The binder covers a mostly helical patch of the target, a YgjP-like metallopeptidase domain-containing protein from Gammaproteobacteria. The patch takes in the target's N-terminus, a short helix with the loop after it, and a helix near the C-terminus, and it mixes hydrophobic side chains with basic ones.

Target sequence: MFDRRLHALLEQTLWVADEPPLRIQTMQTQWGSCSPNGRITLNPHLVKTPRECIDYVILHELCHIAEHNHSERFYRLLTQVMPHWEKVKARLDGMAALVLSGLPKLDND

The starting design is a 65-residue helical minibinder: MRELIRLMYAMEEMQSEEEPERLLAEAERLLASASPEEAEIYRSMIGNLQDELPEYREEARRRNQ

The predicted pose of the binder on its target:
Amino acid sequence: MFDRRLHALLEQTLWVADEPPLRIQTMQTQWGSCSPNGRITLNPHLVKTPRECIDYVILHELCHIAEHNHSERFYRLLTQVMPHWEKVKARLDGMAALVLSGLPKLDND
Amino acid sequence: MRELIRLMYAMEEMQSEEEPERLLAEAERLLASASPEEAEIYRSMIGNLQDELPEYREEARRRNQ
Repeated sequence: MFDRRLHALLEQTLWVADEPPLRIQTMQTQWGSCSPNGRITLNPHLVKTPRECIDYVILHELCHIAEHNHSERFYRLLTQVMPHWEKVKARLDGMAALVLSGLPKLDND
Repeated sequence: MRELIRLMYAMEEMQSEEEPERLLAEAERLLASASPEEAEIYRSMIGNLQDELPEYREEARRRNQ
């Protein structure tokens, strides 16, 4: 699922020259991340959220390939590929407490 | 809540031994008795399973031929 979404969204993210490495890993407080060398990590708990929220997280991390910080350029890129991303982010934030709250802490519990 | 966690892991591991139609039926069953908050999660999982069904069925057909 996630690899199919990544491939589809790469058609819209023209600043990404090569397909980035994708890793699936449970994270306690994040939906996704982008490493300094361009590896994208996605939280498997995203399957509990609507497809549009999954796309938002992937696009968010793809924007980090061009901009490491949440600069004006970062948000311009994100708005170009998903004009309504603010509503999608709000929907995802509203689900985060329920979707992620049931995860056991793996460290020191 | 345990059923939701089990369903989540099964969706992540959509393998030949776990059929998406069975997971879909289970998710729909759980939706019928879910709280409003849990219902949104089940609907999202159902929608995601439905989106993957054509691809999963095609893979299963190739494997069985």

Every structure here is a model, and every binding outcome is computed from such models rather than measured. Each step mutates the parent, meaning the best design so far.

## Step 1: E40I

Binder E40, in helix 3, forms a salt bridge with target R91 and lies against M95. The predicted verdict on E40I is improved binding. I40 gives up both contacts and meets target L98, suggesting that a hydrophobic side chain suits this spot better than a charge. Elsewhere, binder M8, E12 and Y56 reach target P44, I24 and R4 respectively, while binder I41 loses V99. E40I is carried forward.

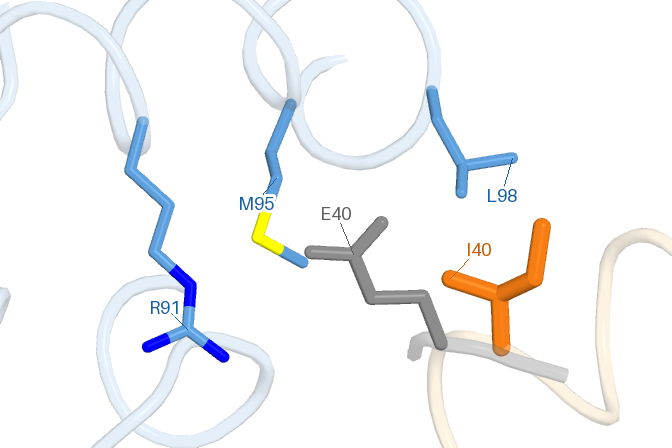
E40I with target R91, M95 and L98; in the close-ups, the old side chain is gray, the new one orange and the target's residues blue. These views use one predicted model apiece and draw its polar contacts as dashes; only those that persist from model to model count as bonds in the text.

## Step 2: I5N

Binder I5, in helix 1, has no consistent contact with the target. Following I5N, the modelled interaction is essentially undisturbed. N5 hydrogen-bonds to target K48, but that brings no clear benefit in this design, so the parent stays.

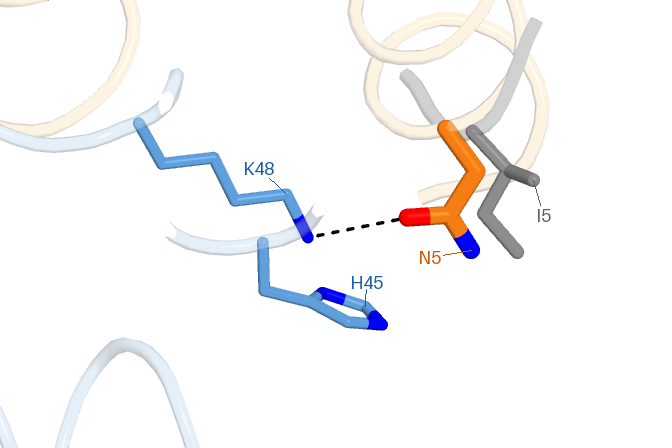
I5N with target H45 and K48.

## Step 3: L4M and M11I

In binder helix 1, L4 only grazes target K48, and M11 rests on target V47. Under L4M and M11I, the interface is predicted to become stronger. M4 now lies along K48, I11 keeps V47, and binder E12 also reaches V47. A closer hydrophobic fit could explain the gain, though neither mutation can be credited alone. Both are kept.

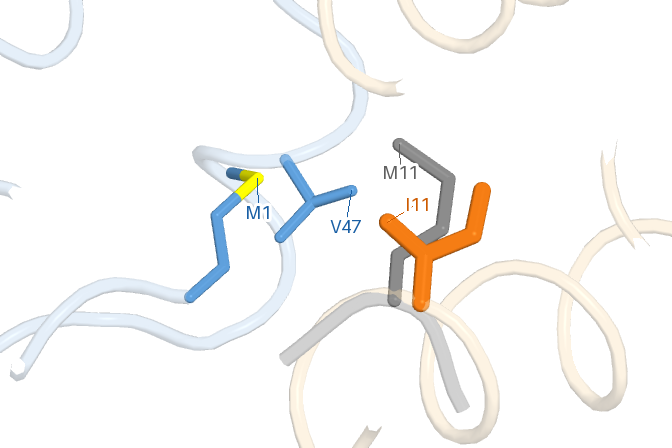
M11I with target M1 and V47.

## Step 4: N48Q and D51Q

Binder N48, in helix 3, touches target M1 and hydrogen-bonds to the backbone of V47, T49 and R51. Binder D51 sits against target R51, with a backbone hydrogen bond to it. With N48Q and D51Q, the binder is expected to grip far worse. The model finds no reliable binding pose, so there are no new contacts to read. Glutamine's extra methylene may put the amide at 48 out of register with the target backbone, but D51Q could contribute too. Both are dropped.

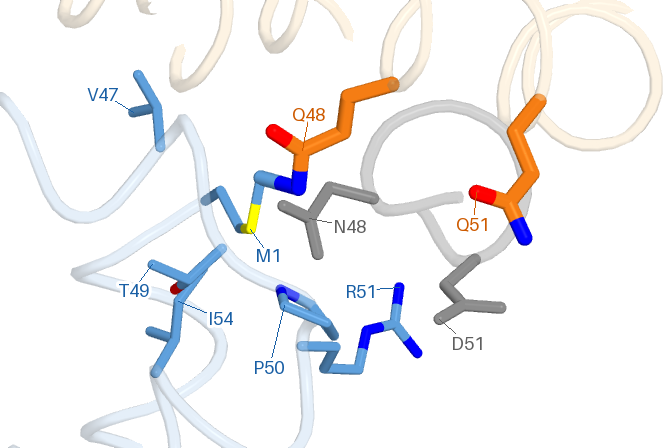
N48Q and D51Q with target M1, V47, T49, P50, R51 and I54.

## Step 5: I5M and I41L

Binder I5 brushes target H45 and K48, while binder I41, in helix 3, contacts K48 and L98. The computed verdict on I5M and I41L is roughly unchanged binding. M5 settles against H45, L41 keeps the same partners, and binder S44 picks up K48. These conservative swaps seem to be tolerated together, and the parent stands.

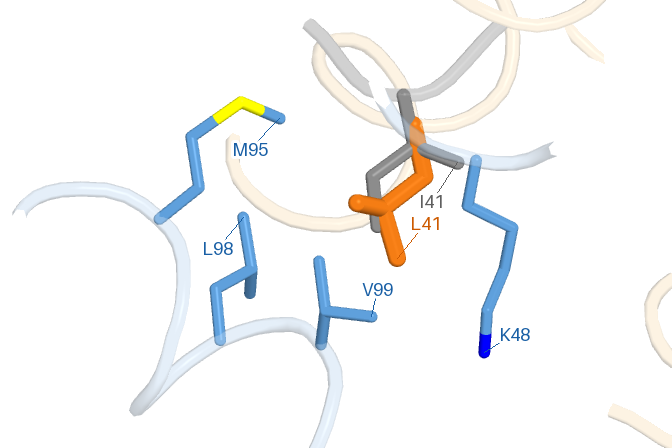
I41L with target K48, M95, L98 and V99.

## Step 6: E52L

Binder E52, in helix 3, touches target M1 and forms a salt bridge with R4. After E52L, the predicted interaction is about as before. L52 keeps M1 but loses the salt bridge. Binder D51 also loses its backbone hydrogen bond to target R51, and binder E55 leaves R4. The acid appears dispensable here, perhaps because exposed salt bridges compete with water. The parent retains E52.

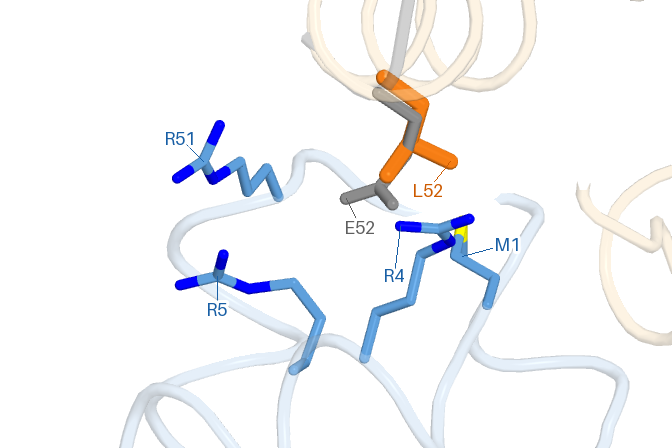
E52L with target M1, R4, R5 and R51.

## Step 7: E12L

Binder E12, in helix 1, makes a backbone-to-backbone hydrogen bond with target M1 and lies among F2, I24 and V47. Under E12L, the modelled interface becomes neither stronger nor weaker. L12 keeps the hydrogen bond, F2 and V47, and trades I24 for P44. Glutamate's aliphatic stem may be doing work that leucine can do equally well. E12 stays.

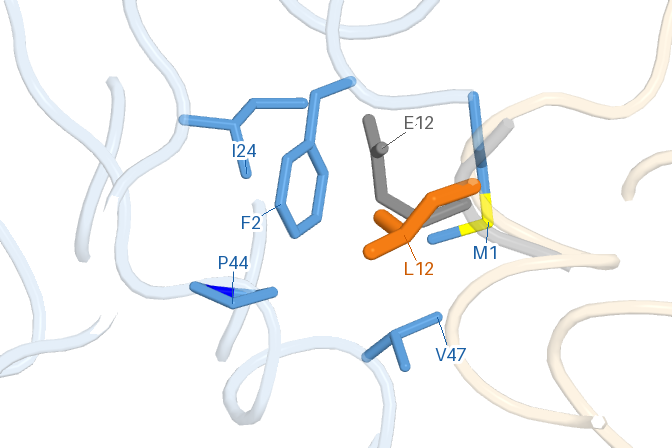
E12L with target M1, F2, I24, P44 and V47.

## Step 8: I11N

Binder I11 sits against target V47. With I11N, the predicted grip is far worse. N11 leaves V47 and only skims target M1 and D3. Binder M4 loses K48, M8 loses P44, and E12 loses its backbone bond to M1. A polar amide probably cannot replace the hydrophobic contact that seats helix 1. The mutation is discarded.

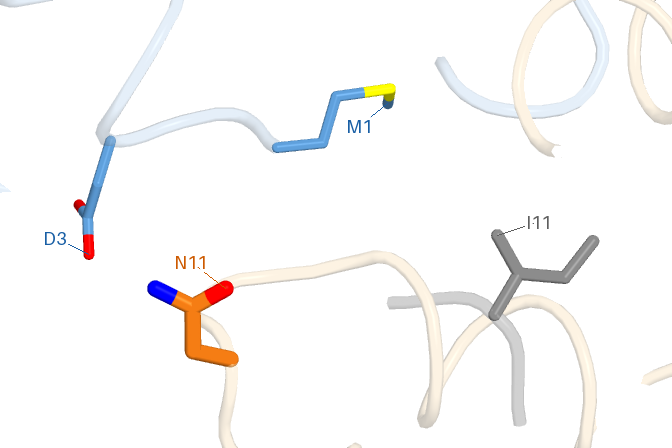
I11N with target M1 and D3, the old binder laid onto the new pose.

## Step 9: I11Y

The same binder I11, resting on target V47, now becomes tyrosine. The predicted verdict on I11Y is sharply reduced binding. No dependable pose emerges. The ring is plausibly too bulky for a space that accepts isoleucine or methionine, and I11 remains.

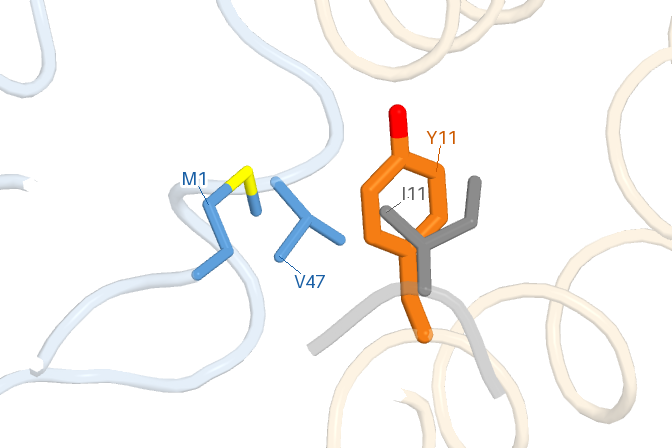
I11Y with target M1 and V47.

## Step 10: S44N

Binder S44, in helix 3, hydrogen-bonds to the backbone of target K48 and touches T49. Due to S44N, the modelled interaction is reinforced. N44 preserves the hydrogen bond while fitting against K48, T49 and P50. Asparagine seems to cover more of this surface than serine without giving up the polar anchor. S44N joins the parent.

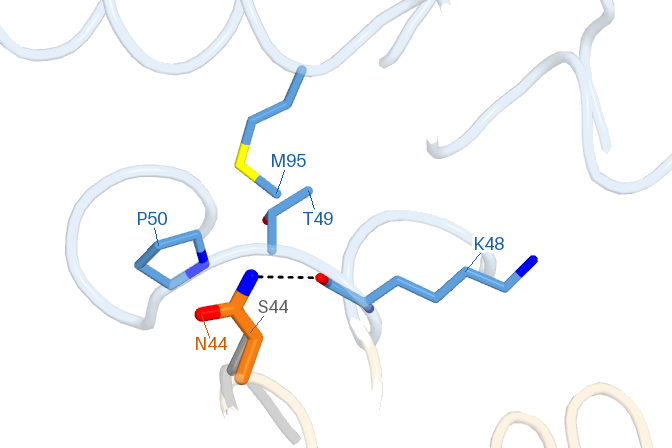
S44N with target K48, T49, P50 and M95.

## Step 11: E12Y and N44T

Binder E12 contacts target F2, I24 and V47 and bonds to the M1 backbone. Binder N44 bonds to the K48 backbone and lies against K48, T49 and P50. Under E12Y and N44T, the interface is expected to become much weaker. Y12 loses V47, T44 loses its hydrogen bond, and binder Y9 loses a hydrogen bond to target T26. New contacts from binder N48 to target M1, P50 and R51 apparently do not compensate. Either mutation could be responsible, and neither is kept.

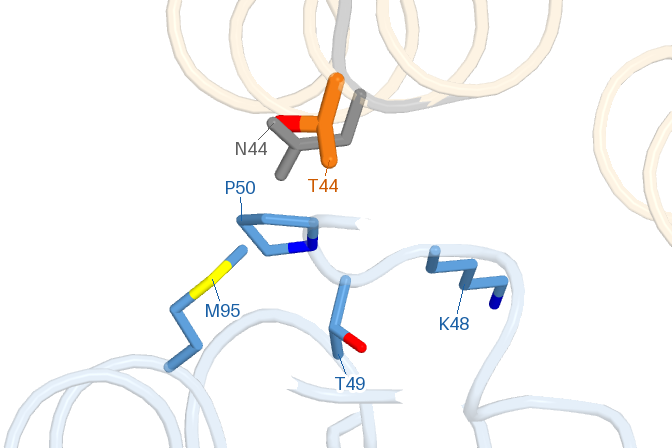
N44T with target K48, T49, P50 and M95.

## Step 12: Y9F

Binder Y9, in helix 1, hydrogen-bonds to target T26 and leans on P44. With Y9F, the binder is predicted to grip about the same. F9 keeps P44 but has no hydroxyl for T26. That bond therefore seems to add little, and its loss is an unlikely explanation for step 11. The parent keeps Y9.

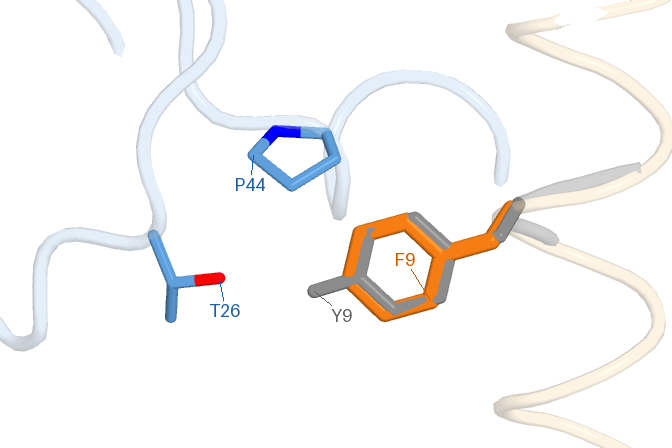
Y9F with target T26 and P44.

## Step 13: I5N

Binder I5 makes only glancing contact with target H45 and K48, in a parent that has gained L4M, M11I and S44N since step 2. The computed verdict on I5N this time is improved binding. N5 hydrogen-bonds to K48 just as it did before, so the contacts do not explain the difference. The bond may count for more now that binder M4 and N44 also lie against that lysine. I5N is carried forward.

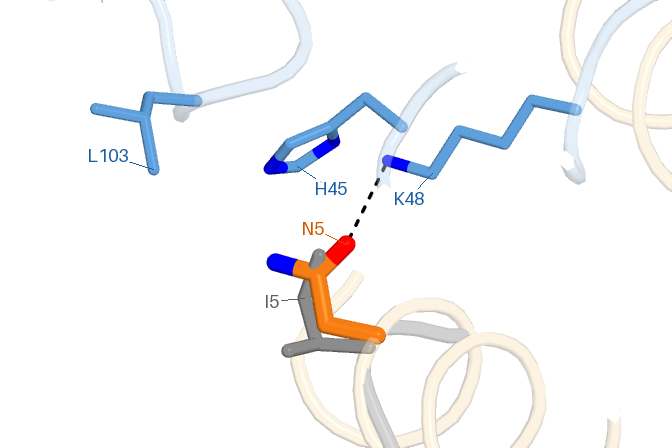
I5N with target H45, K48 and L103.

## Step 14: I11V

Binder I11, against target V47, is shortened by one carbon. Due to I11V, the predicted interaction is undermined. V11 loses V47 and only brushes target M1. Valine is hydrophobic but apparently too short, which suggests, alongside the asparagine and tyrosine results, that both size and character matter here. I11 stays.

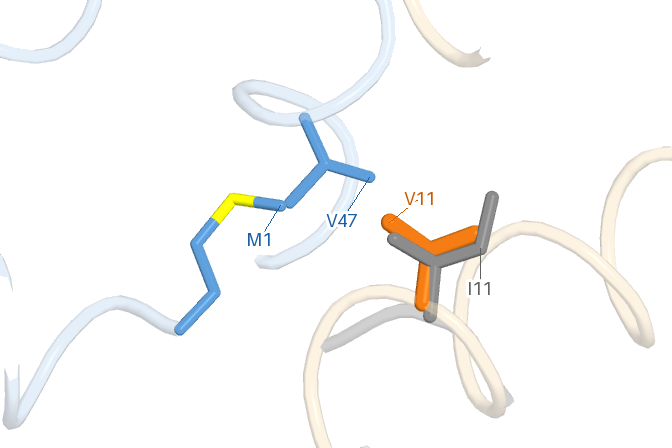
I11V with target M1 and V47.

## Step 15: D51L

In this parent, binder D51 lies against target R51, with both a salt bridge and a backbone hydrogen bond to it. Under D51L, the modelled strength of the interface hardly changes. L51 keeps only the nonpolar contact with R51. This tolerance points toward N48Q as the larger problem in step 4, though neither glutamine is tested alone. D51 is retained.

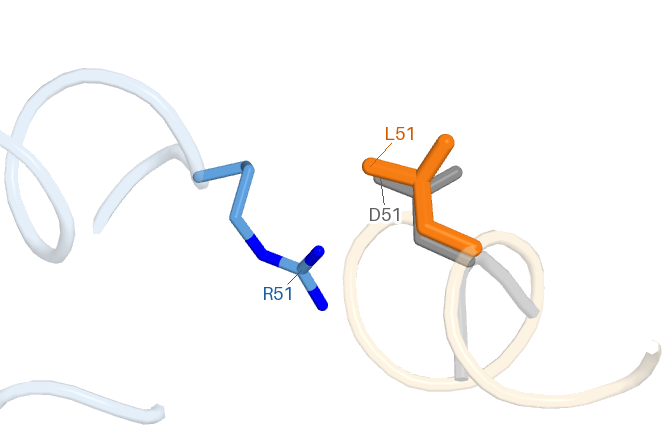
D51L with target R51.

## Step 16: E12D and E37L

Binder E12 reaches target F2, I24 and V47 and bonds to the M1 backbone, while binder E37, in helix 3, touches target L98. With E12D and E37L, the expected grip is much worse. L37 still meets L98. D12 keeps the backbone bond and F2 but loses I24 and V47. Aspartate's shorter reach is a plausible cause, although E37L cannot be ruled out. The pair is dropped.

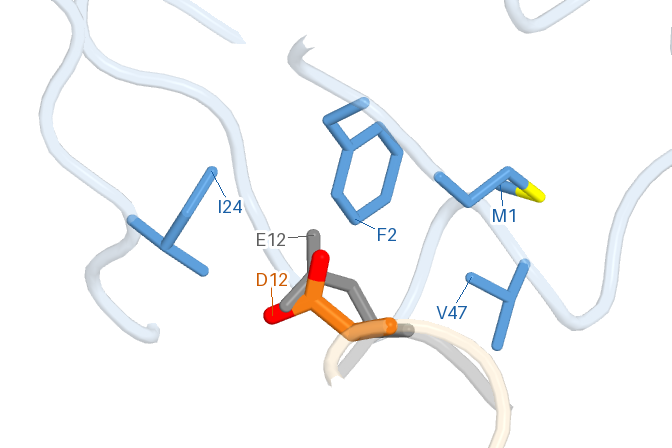
E12D with target M1, F2, I24 and V47.

## Step 17: P20A and Y56F

Neither binder P20, in helix 2, nor binder Y56, in helix 3, holds a lasting contact with the target in this parent. The predicted verdict on P20A and Y56F is improved binding. A20 still has no steady partner, while F56 rests against target R4. Binder E55 gains a salt bridge to target R51, and binder E59 loses one to R4. The ring may suit the arginine's flat face, and alanine may steady helix 2, but the effects cannot be separated. Both are kept.

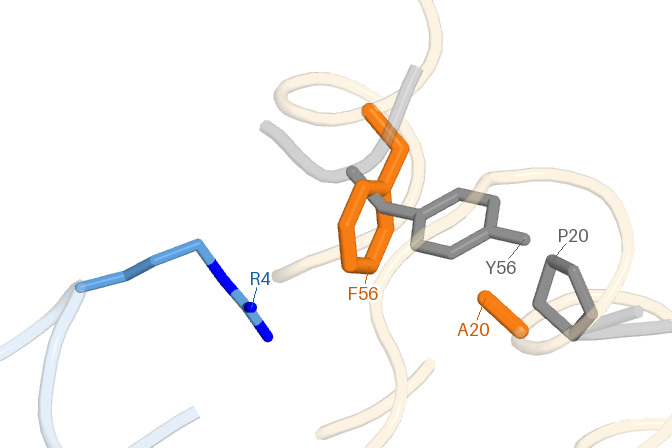
Y56F and P20A, with target R4.

## Step 18: E52K

Binder E52 touches target M1 and now forms salt bridges with both R4 and R51. Due to E52K, the modelled interaction is weakened. K52 only grazes R4. Binder E55 loses its bridge to R51 and binder M14 its backbone bond to R4, though binder N48 gains M1 and E59 regains R4. Since neutral leucine is tolerated in step 6, repulsion from the arginines is a likelier cause than loss of the acid. E52 stays.

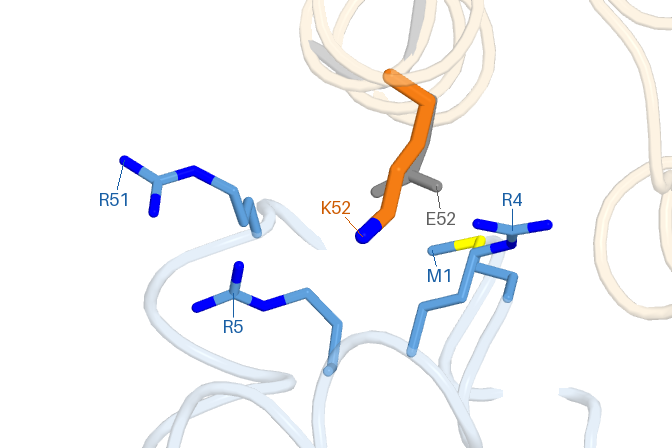
E52K with target M1, R4, R5 and R51.

## What this target wants

The best design overall comes from step 17 and carries L4M, I5N, M11I, P20A, E40I, S44N and Y56F. It is predicted to bind far better than the start, with a confidently modelled interface.

Final sequence: MREMNRLMYAIEEMQSEEEAERLLAEAERLLASASPEEAIIYRNMIGNLQDELPEFREEARRRNQ

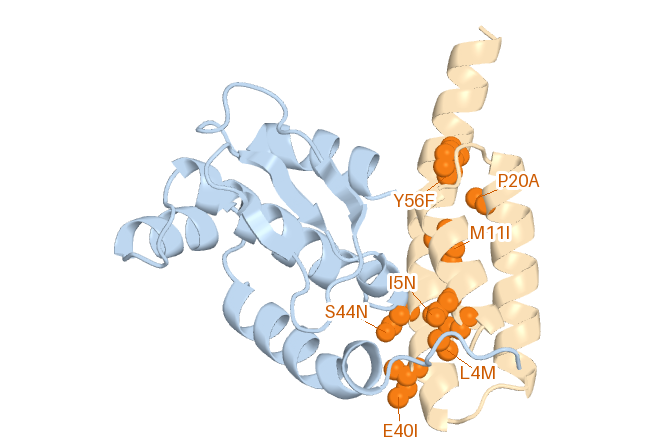
The whole final complex, with the target pale blue, the binder pale orange and the side chains that differ from the start as orange spheres.

The predictions favor a binder that clasps the target's P44 to R51 stretch with helices 1 and 3. In helix 1, they favor a medium-sized hydrophobic residue at 11, such as isoleucine, against target V47. Position 12 appears to need enough reach to touch V47 too, as glutamate and leucine do. Binder M4, N5 and M8 gather around target K48, while position 9 accepts tyrosine or phenylalanine against P44.

In helix 3, the predictions favor asparagines at 44 and 48 that hydrogen-bond to the target backbone, and hydrophobic residues at 40 and 41 against target L98. Near target R4 and R51, binder positions 51 and 52 each accept an acid or leucine, and phenylalanine fits at 56.

They disfavor a polar, short or bulky residue at binder position 11 and a positive charge at 52. The pairs N48Q with D51Q, E12Y with N44T, and E12D with E37L are also best avoided, though the blame within each remains unresolved.